Mutating a minibinder against a flavin oxidoreductase

The starting design is a 71-residue minibinder that lays its first two helices against a helix and neighboring loops of its target, a flavin oxidoreductase from Actinomycetes. All structures and outcomes here come from computation, not measurement.

Target sequence: MSPETTTITTAPTTAPAARRPTDADGLLDRETFAALFRRHPAGVAVITLTDGIRPIGFTATSVISVSAQPAVLAFSINDTSSAWPALSRSATVTVNLLAADQRQLSTVFATSGIDRFAQVDWHQLPTGEPVLYGTAGWISGRILERVPAGGSHVVIVAADRAQLSHEEPLVYRNRTYHHLLEYEI

Starting design: SPFTMNDVTNAFFDMLKYAKHLTKEEKDEFFEKFLELAEEFEENEEKGGPIPPELQAKMQALYDAQMEALQ

The two are predicted to dock like this:
């Protein structure tokens, strides 16, 4: 299943009637749209949840703050993601904001067919969601809506638990990882 | 049992944990190879079918290099 970090933005494939455009609608082609967003820097997160049986997680570069009061965030997930079936049914989710030294975790949680949780230190919240250690912080909450958008969904979360850390954030741009440097002068 | 991407991934993390003689630059170089391989593997998984011999050779080569670094 394609990870969110390596495939930013896709052309719509199956949209409901009036709100699901195709390439034939005069929209940008897939390659142009992807090339633009590939250059746009993004913070890196790992989204984690449980299906009641096992830990599930995937890398995302689409996390945004929607509202500070009430606390609401959003992210996108491709409908073809191996995590989508679980996420489509889950009541809760955790967003782990990766630290600058965690690019290996970003790669692992973007790779299909491997045991993503075998090489990571994690614990569970009382509600079952995995939380990754060593991150720049994490936010957990209840899923309010799953809004179809192209071949993806936008997942909207009311945040009710979090932990901040002092770790510097991981950044992704042009298919490679960066850390932040202060602007000098 | 067959050689898999899981084997490459596990060897990569073992190398990071236990290959104390490697410099940061050497570990970064291993990561860049791992990232390139992971991207190529995902492209193949999207197409379906068996792993091409060229990709399998790259997986084996990286694994062998990781295992040598662990010695």

The binder's first helix runs past target Ile114, Gln119, Val108 and Gln104, while its second stretches from target Arg103 along Thr107 to Ser112. Each variant is made from the running best, initially the starting design, and compared with it.

On the binder's second helix, Glu42 hydrogen-bonds to the backbone and side chain of target Ser112, while Glu46 has no lasting contact. Would Glu42Phe/Glu46Arg bind the target any differently from the running best?

Prediction: Yes, far more weakly, and both mutations are dropped. No reliable placement emerges. Phenylalanine cannot make the Ser112 hydrogen bonds, a plausible cause, though Arg46 may share the blame.

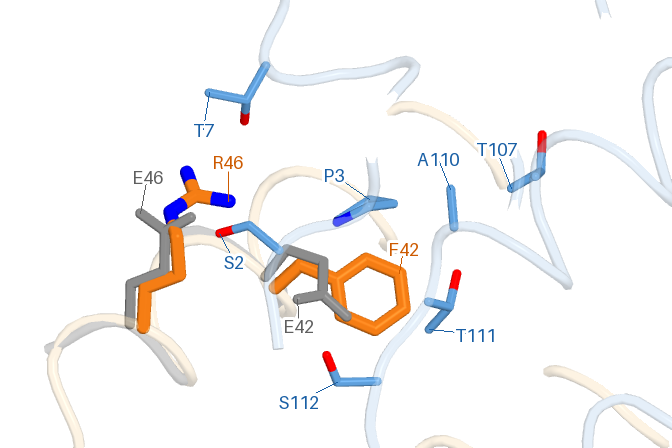
Glu42Phe/Glu46Arg overlaid on the earlier pose near target Thr111 and Ser112, with old side chains gray, new ones orange and target residues blue. Dashes in these pictures mark polar contacts in a single prediction; the text goes by what most predictions agree on, which may be fewer bonds.

Binder Glu42 therefore still reaches to target Ser112. Does Glu42Asn, which substitutes a shorter, neutral side chain, weaken binding?

Prediction: No, it strengthens it greatly, giving a new running best. Asn42 hydrogen-bonds to the backbone of target Ala110 and Ser112, and binder Glu45 now rests against Ser112. An amide can both donate and accept hydrogen bonds, which probably suits this exposed backbone.

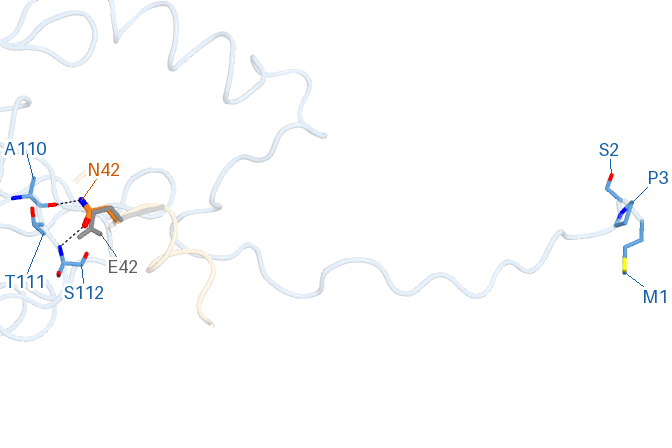
Glu42Asn beside target Ala110, Thr111 and Ser112.

One turn earlier, binder Ala38 just grazes target Thr107 and Thr111. Does Ala38Arg reduce affinity for the target?

Prediction: Yes, affinity seems to fall sharply, so alanine stays. The variant has no dependable pose. There is probably too little room for a long, charged side chain where the helix passes the two threonines.

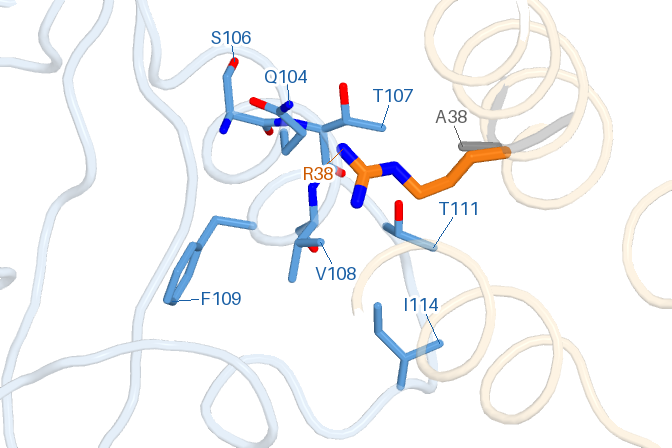
Ala38Arg overlaid on the earlier pose near target Thr107, Val108 and Thr111.

Phe13, on the binder's first helix, lies against target Gln104, Leu105, Val108 and Gln119. Is the Phe13Met variant a stronger binder than the running best?

Prediction: Yes, stronger, and Met13 is carried forward. It keeps those contacts except Leu105, while binder Asn10 trades its hydrogen bond to target Gln119 for simple packing. The contacts do not explain the gain, though a flexible chain may fit here more easily than a rigid ring.

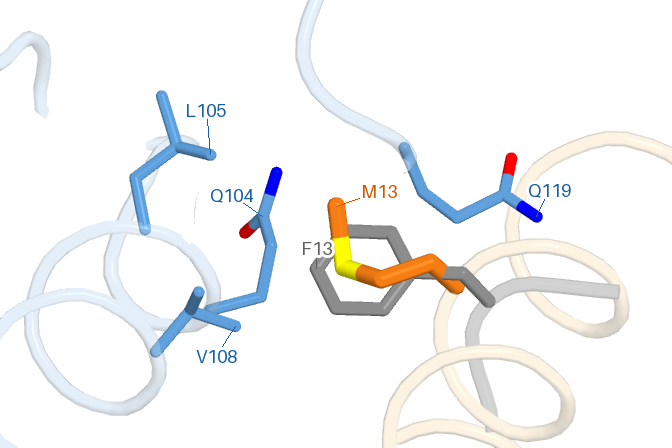
Phe13Met among target Gln104, Leu105, Val108 and Gln119.

In the binder, first-helix Met5 touches target Thr111 and Ile114, and second-helix Asp28 forms a salt bridge with target Arg103. Can you tell whether Met5Arg/Asp28Asn improves or worsens binding?

Prediction: It worsens it greatly and is discarded. No convincing complex is modelled. One mutation puts a charge against a nonpolar surface and the other neutralizes half of a salt bridge, so either could be responsible.

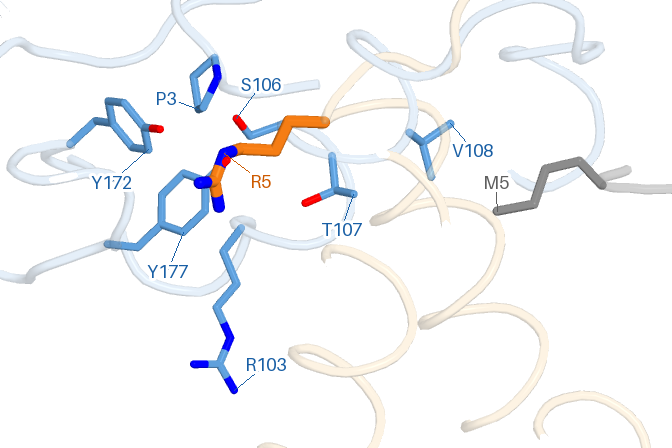
Met5Arg overlaid on the earlier pose, with target Arg103, Thr107 and Val108.

Along the binder's second helix, Leu35 meets target Thr107 and Glu45 meets target Ser112. Would Leu35Asn/Glu45Leu change how the binder holds the target?

Prediction: No, essentially not, and the running best stands. Both new residues keep those contacts, Asn35 adds a hydrogen bond to Thr107, and binder Ala38 settles against target Thr111. The added bond may only repay the cost of shedding water.

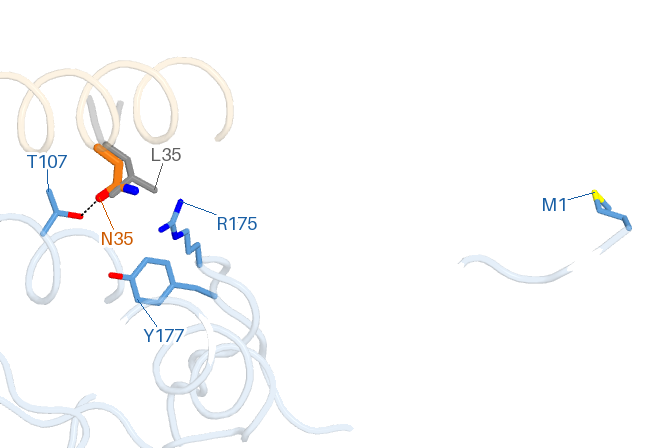
Leu35Asn near target Thr107, Arg175 and Tyr177.

On the same helix, Asp28 pairs with target Arg103, and Phe34 covers target Thr107 and Val108. Does Asp28Leu/Phe34Val weaken binding?

Prediction: Yes, severely, and neither mutation is kept. The binder cannot be placed reliably. Leucine cannot form the salt bridge and valine fills much less space than phenylalanine, but their effects cannot be separated here.

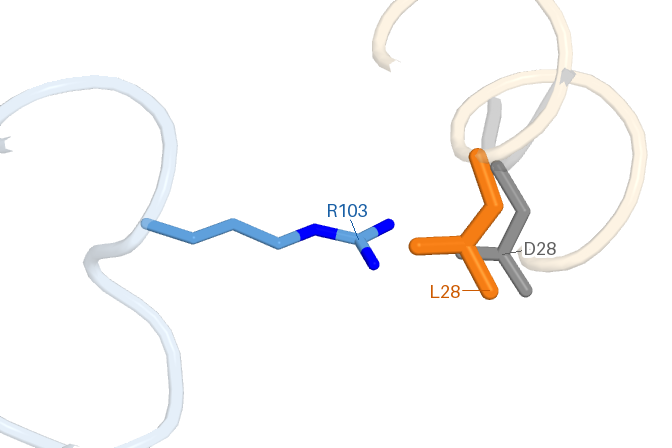
Asp28Leu overlaid on the earlier pose beside target Arg103.

Leu16, on the binder's first helix, leans on target Gln104. Does Leu16Tyr reduce the binder's affinity?

Prediction: No, affinity seems steady, and leucine is retained. Tyr16 still touches Gln104 and adds a hydrogen bond to target Arg103, but binder Phe34 loses contact with target Val108. The gain and loss may cancel.

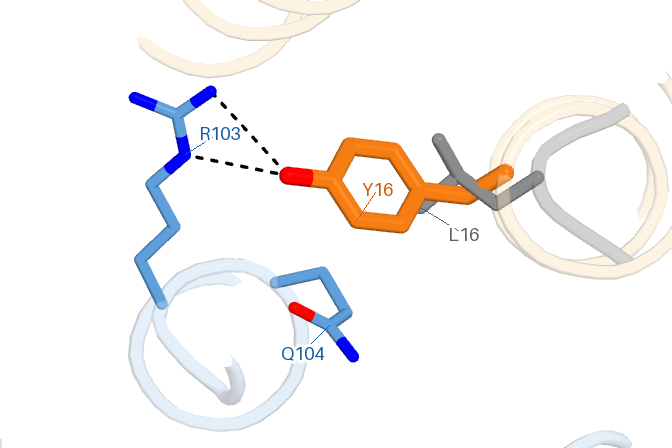
Leu16Tyr with target Arg103 and Gln104.

Binder Phe3 lies in a loop with no regular target contact. Asn6, on the first helix, touches target Ile114 and hydrogen-bonds to the backbone of target Asp115. Is Phe3Pro/Asn6Gln a stronger binder than the running best?

Prediction: Yes, stronger, and both mutations are kept. Gln6 preserves the old contacts and also packs against Asp115, while Pro3 stays out of the interface. Glutamine's reach may help, or proline may steady the start of the helix; neither is tested alone.

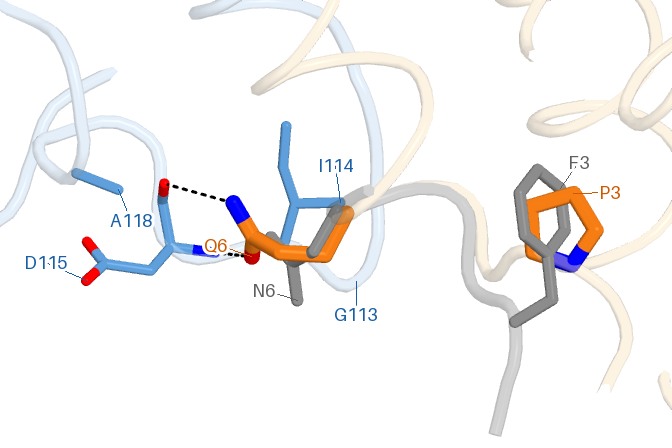
Phe3Pro/Asn6Gln with target Ile114 and Asp115.

In the running best, first-helix Lys17 makes no persistent contact, and Leu35 sits against target Thr107. Can you tell whether Lys17Leu/Leu35Phe improves or worsens binding?

Prediction: Neither; it looks neutral and is not adopted. Leu17 finds no steady partner, while Phe35 touches target Tyr177 as well as Thr107. Extra bulk at position 35 appears to offer little.

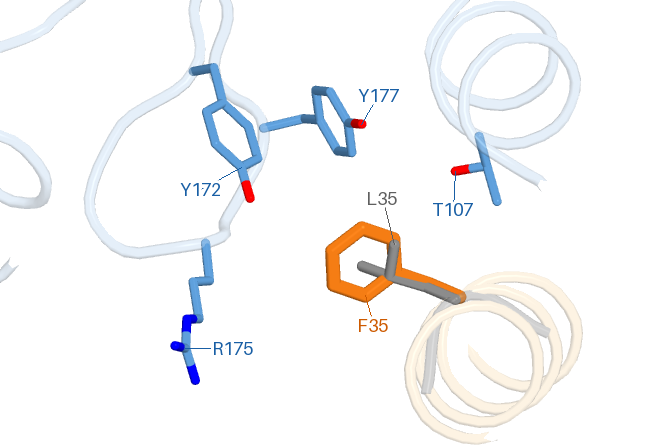
Leu35Phe near target Thr107, Arg175 and Tyr177.

Asp14, on the binder's first helix, only brushes target Gln119, and Leu35 still meets target Thr107. Would Asp14Lys/Leu35Gln bind any differently from the running best?

Prediction: Yes, more strongly, and it becomes the running best. Lys14 packs against Gln119, while Gln35 only skims target Thr107, Arg175 and Tyr177. Lysine's length may help, as might a polar residue at position 35, but the credit cannot be divided.

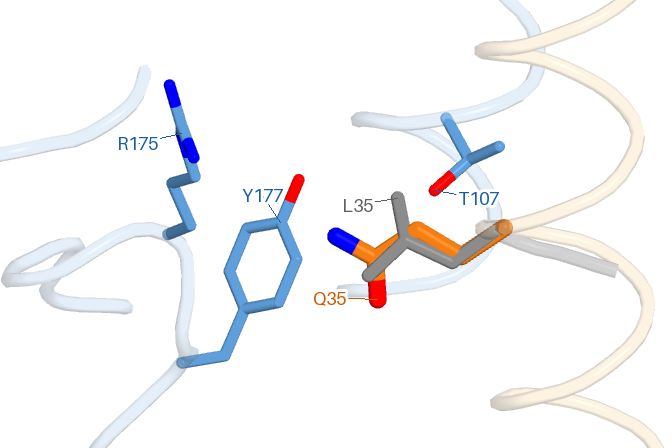
Leu35Gln with target Thr107, Arg175 and Tyr177.

The ring of binder Phe34 spans Thr107 and Val108 on the target's helix. Does Phe34Leu, which keeps the position hydrophobic, weaken binding?

Prediction: Yes, by a large margin, so Phe34 stays. No trustworthy pose is found. As with the earlier pair containing valine, the likely problem is that a smaller aliphatic side chain cannot cover the same surface.

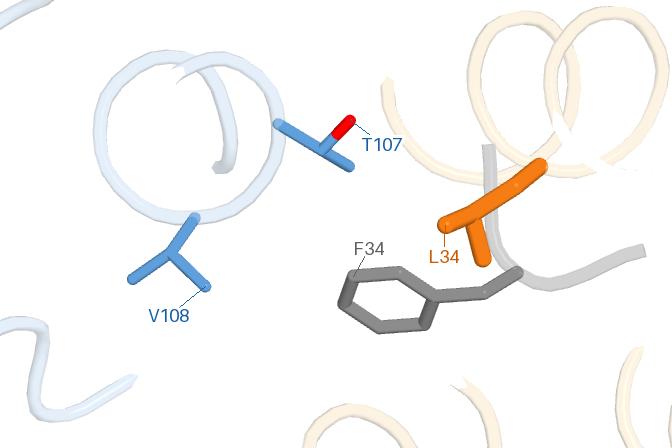
Phe34Leu beside target Thr107 and Val108.

Asn10, on the binder's first helix, rests on target Gln119, and Ala38, on the second, lightly touches target Thr107 and Thr111. Does Asn10Ile/Ala38Gln reduce affinity?

Prediction: Yes, affinity seems to decrease, and the pair is set aside. Ile10 still meets Gln119, Gln38 presses on both threonines and hydrogen-bonds to the backbone of target Ala110, and binder Phe31 gains contact with Thr107. These additions do not explain the loss. Crowding at position 38 would fit the arginine result, though Ile10 could also contribute.

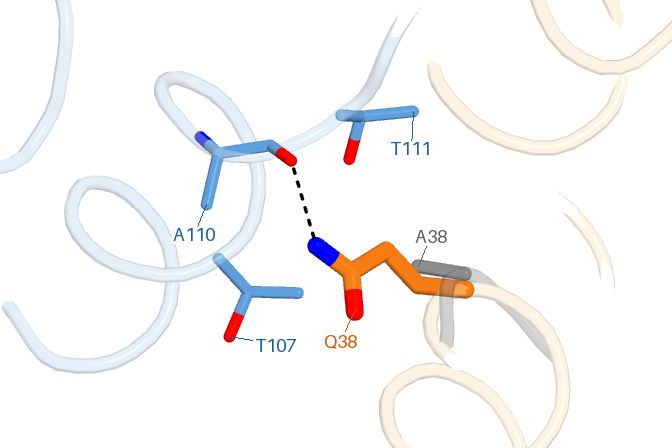
Ala38Gln with target Thr107, Ala110 and Thr111.

Phe31, on the binder's second helix, sits among target Arg103, Gln104 and Tyr177. Is the Phe31Ile variant a stronger binder than the running best?

Prediction: No, about equivalent, and Phe31 remains. Ile31 keeps only the Arg103 contact, but binder Gln35 now touches Tyr177 and hydrogen-bonds to the backbone of target Arg175, which may compensate.

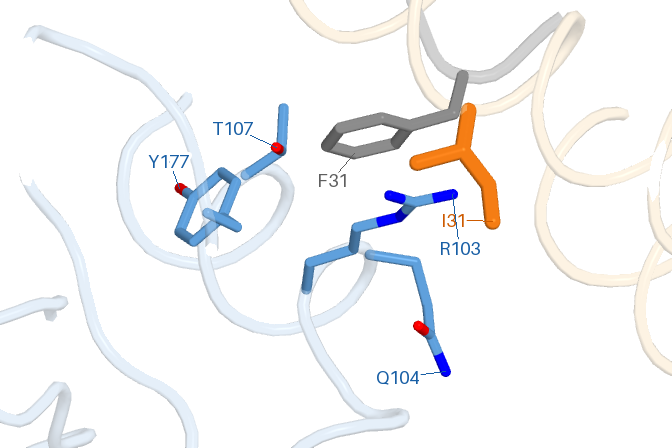
Phe31Ile near target Arg103, Gln104 and Tyr177.

Binder Gln35 has only glancing contact with target Thr107, Arg175 and Tyr177, and Ile51, in a binder loop, has none that lasts. Can you tell whether Gln35Asp/Ile51Pro improves or worsens binding?

Prediction: Neither; the running best is unchanged. Asp35 touches and hydrogen-bonds to Thr107, while Pro51 remains outside the interface. As with asparagine here, a bond to Thr107 seems to bring little net benefit.

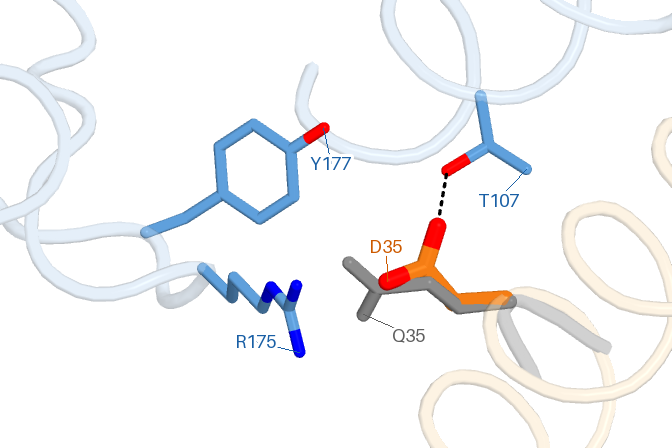
Gln35Asp beside target Thr107, Arg175 and Tyr177.

Binder Asn42 now hydrogen-bonds to the backbone of target Ala110 and Ser112 and to the Ser112 side chain, and it touches target Thr111. Would Asn42Leu bind the target any differently?

Prediction: Yes, more weakly, so Asn42 is kept. Leu42 scarcely reaches Ser112, and binder Glu45 loses its contact there. Since leucine is similar in size to asparagine, the missing hydrogen bonds are the likely cause.

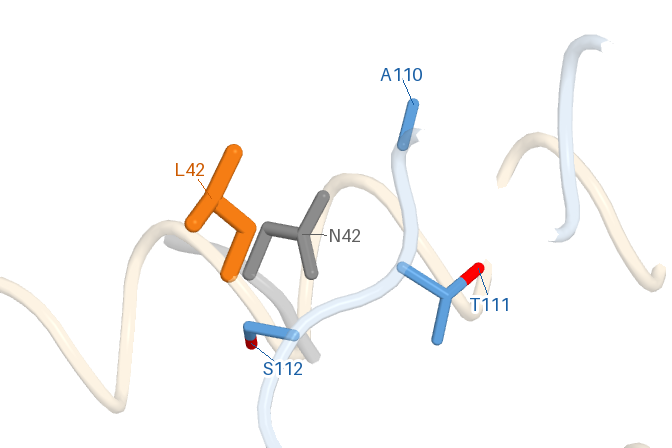
Asn42Leu with target Ala110, Thr111 and Ser112.

The overall best carries Phe3Pro/Asn6Gln/Phe13Met/Asp14Lys/Leu35Gln/Glu42Asn. Its interface is modelled with confidence, and it is predicted to bind far more strongly than the start.

Final design: SPPTMQDVTNAFMKMLKYAKHLTKEEKDEFFEKFQELAEEFNENEEKGGPIPPELQAKMQALYDAQMEALQ

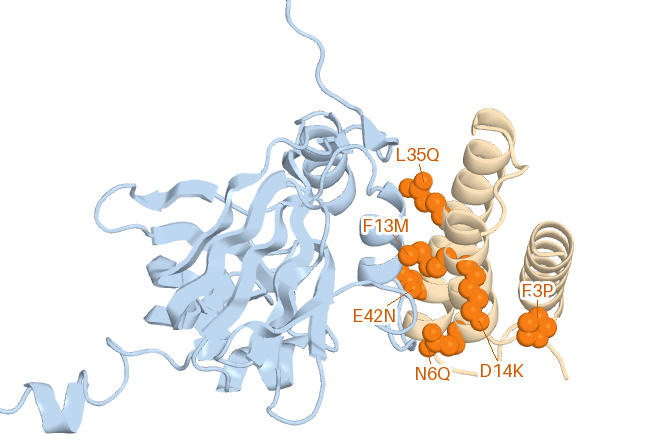
The final complex, with the target pale blue, the binder pale orange and side chains that differ from the start as orange spheres.

The predictions favor a binder whose second helix offers a short amide at position 42 to the backbone of target Ala110 and Ser112, an aromatic ring at 34 over target Thr107 and Val108, and a small residue at 38. On the first helix, they prefer methionine to phenylalanine at 13, against target Gln104, Val108 and Gln119. Evidence from paired mutations is less certain, but it supports binder Met5 and Gln6 by target Ile114, Lys14 by target Gln119, and Asp28 opposite target Arg103.

Binder positions 16, 31 and 35 appear more tolerant, and extra contacts alone do not ensure stronger predicted binding. The changes to avoid are hydrophobic residues at 42, smaller aliphatic ones at 34, long side chains at 38 and, more tentatively, a charge at 5 or loss of the acid at 28.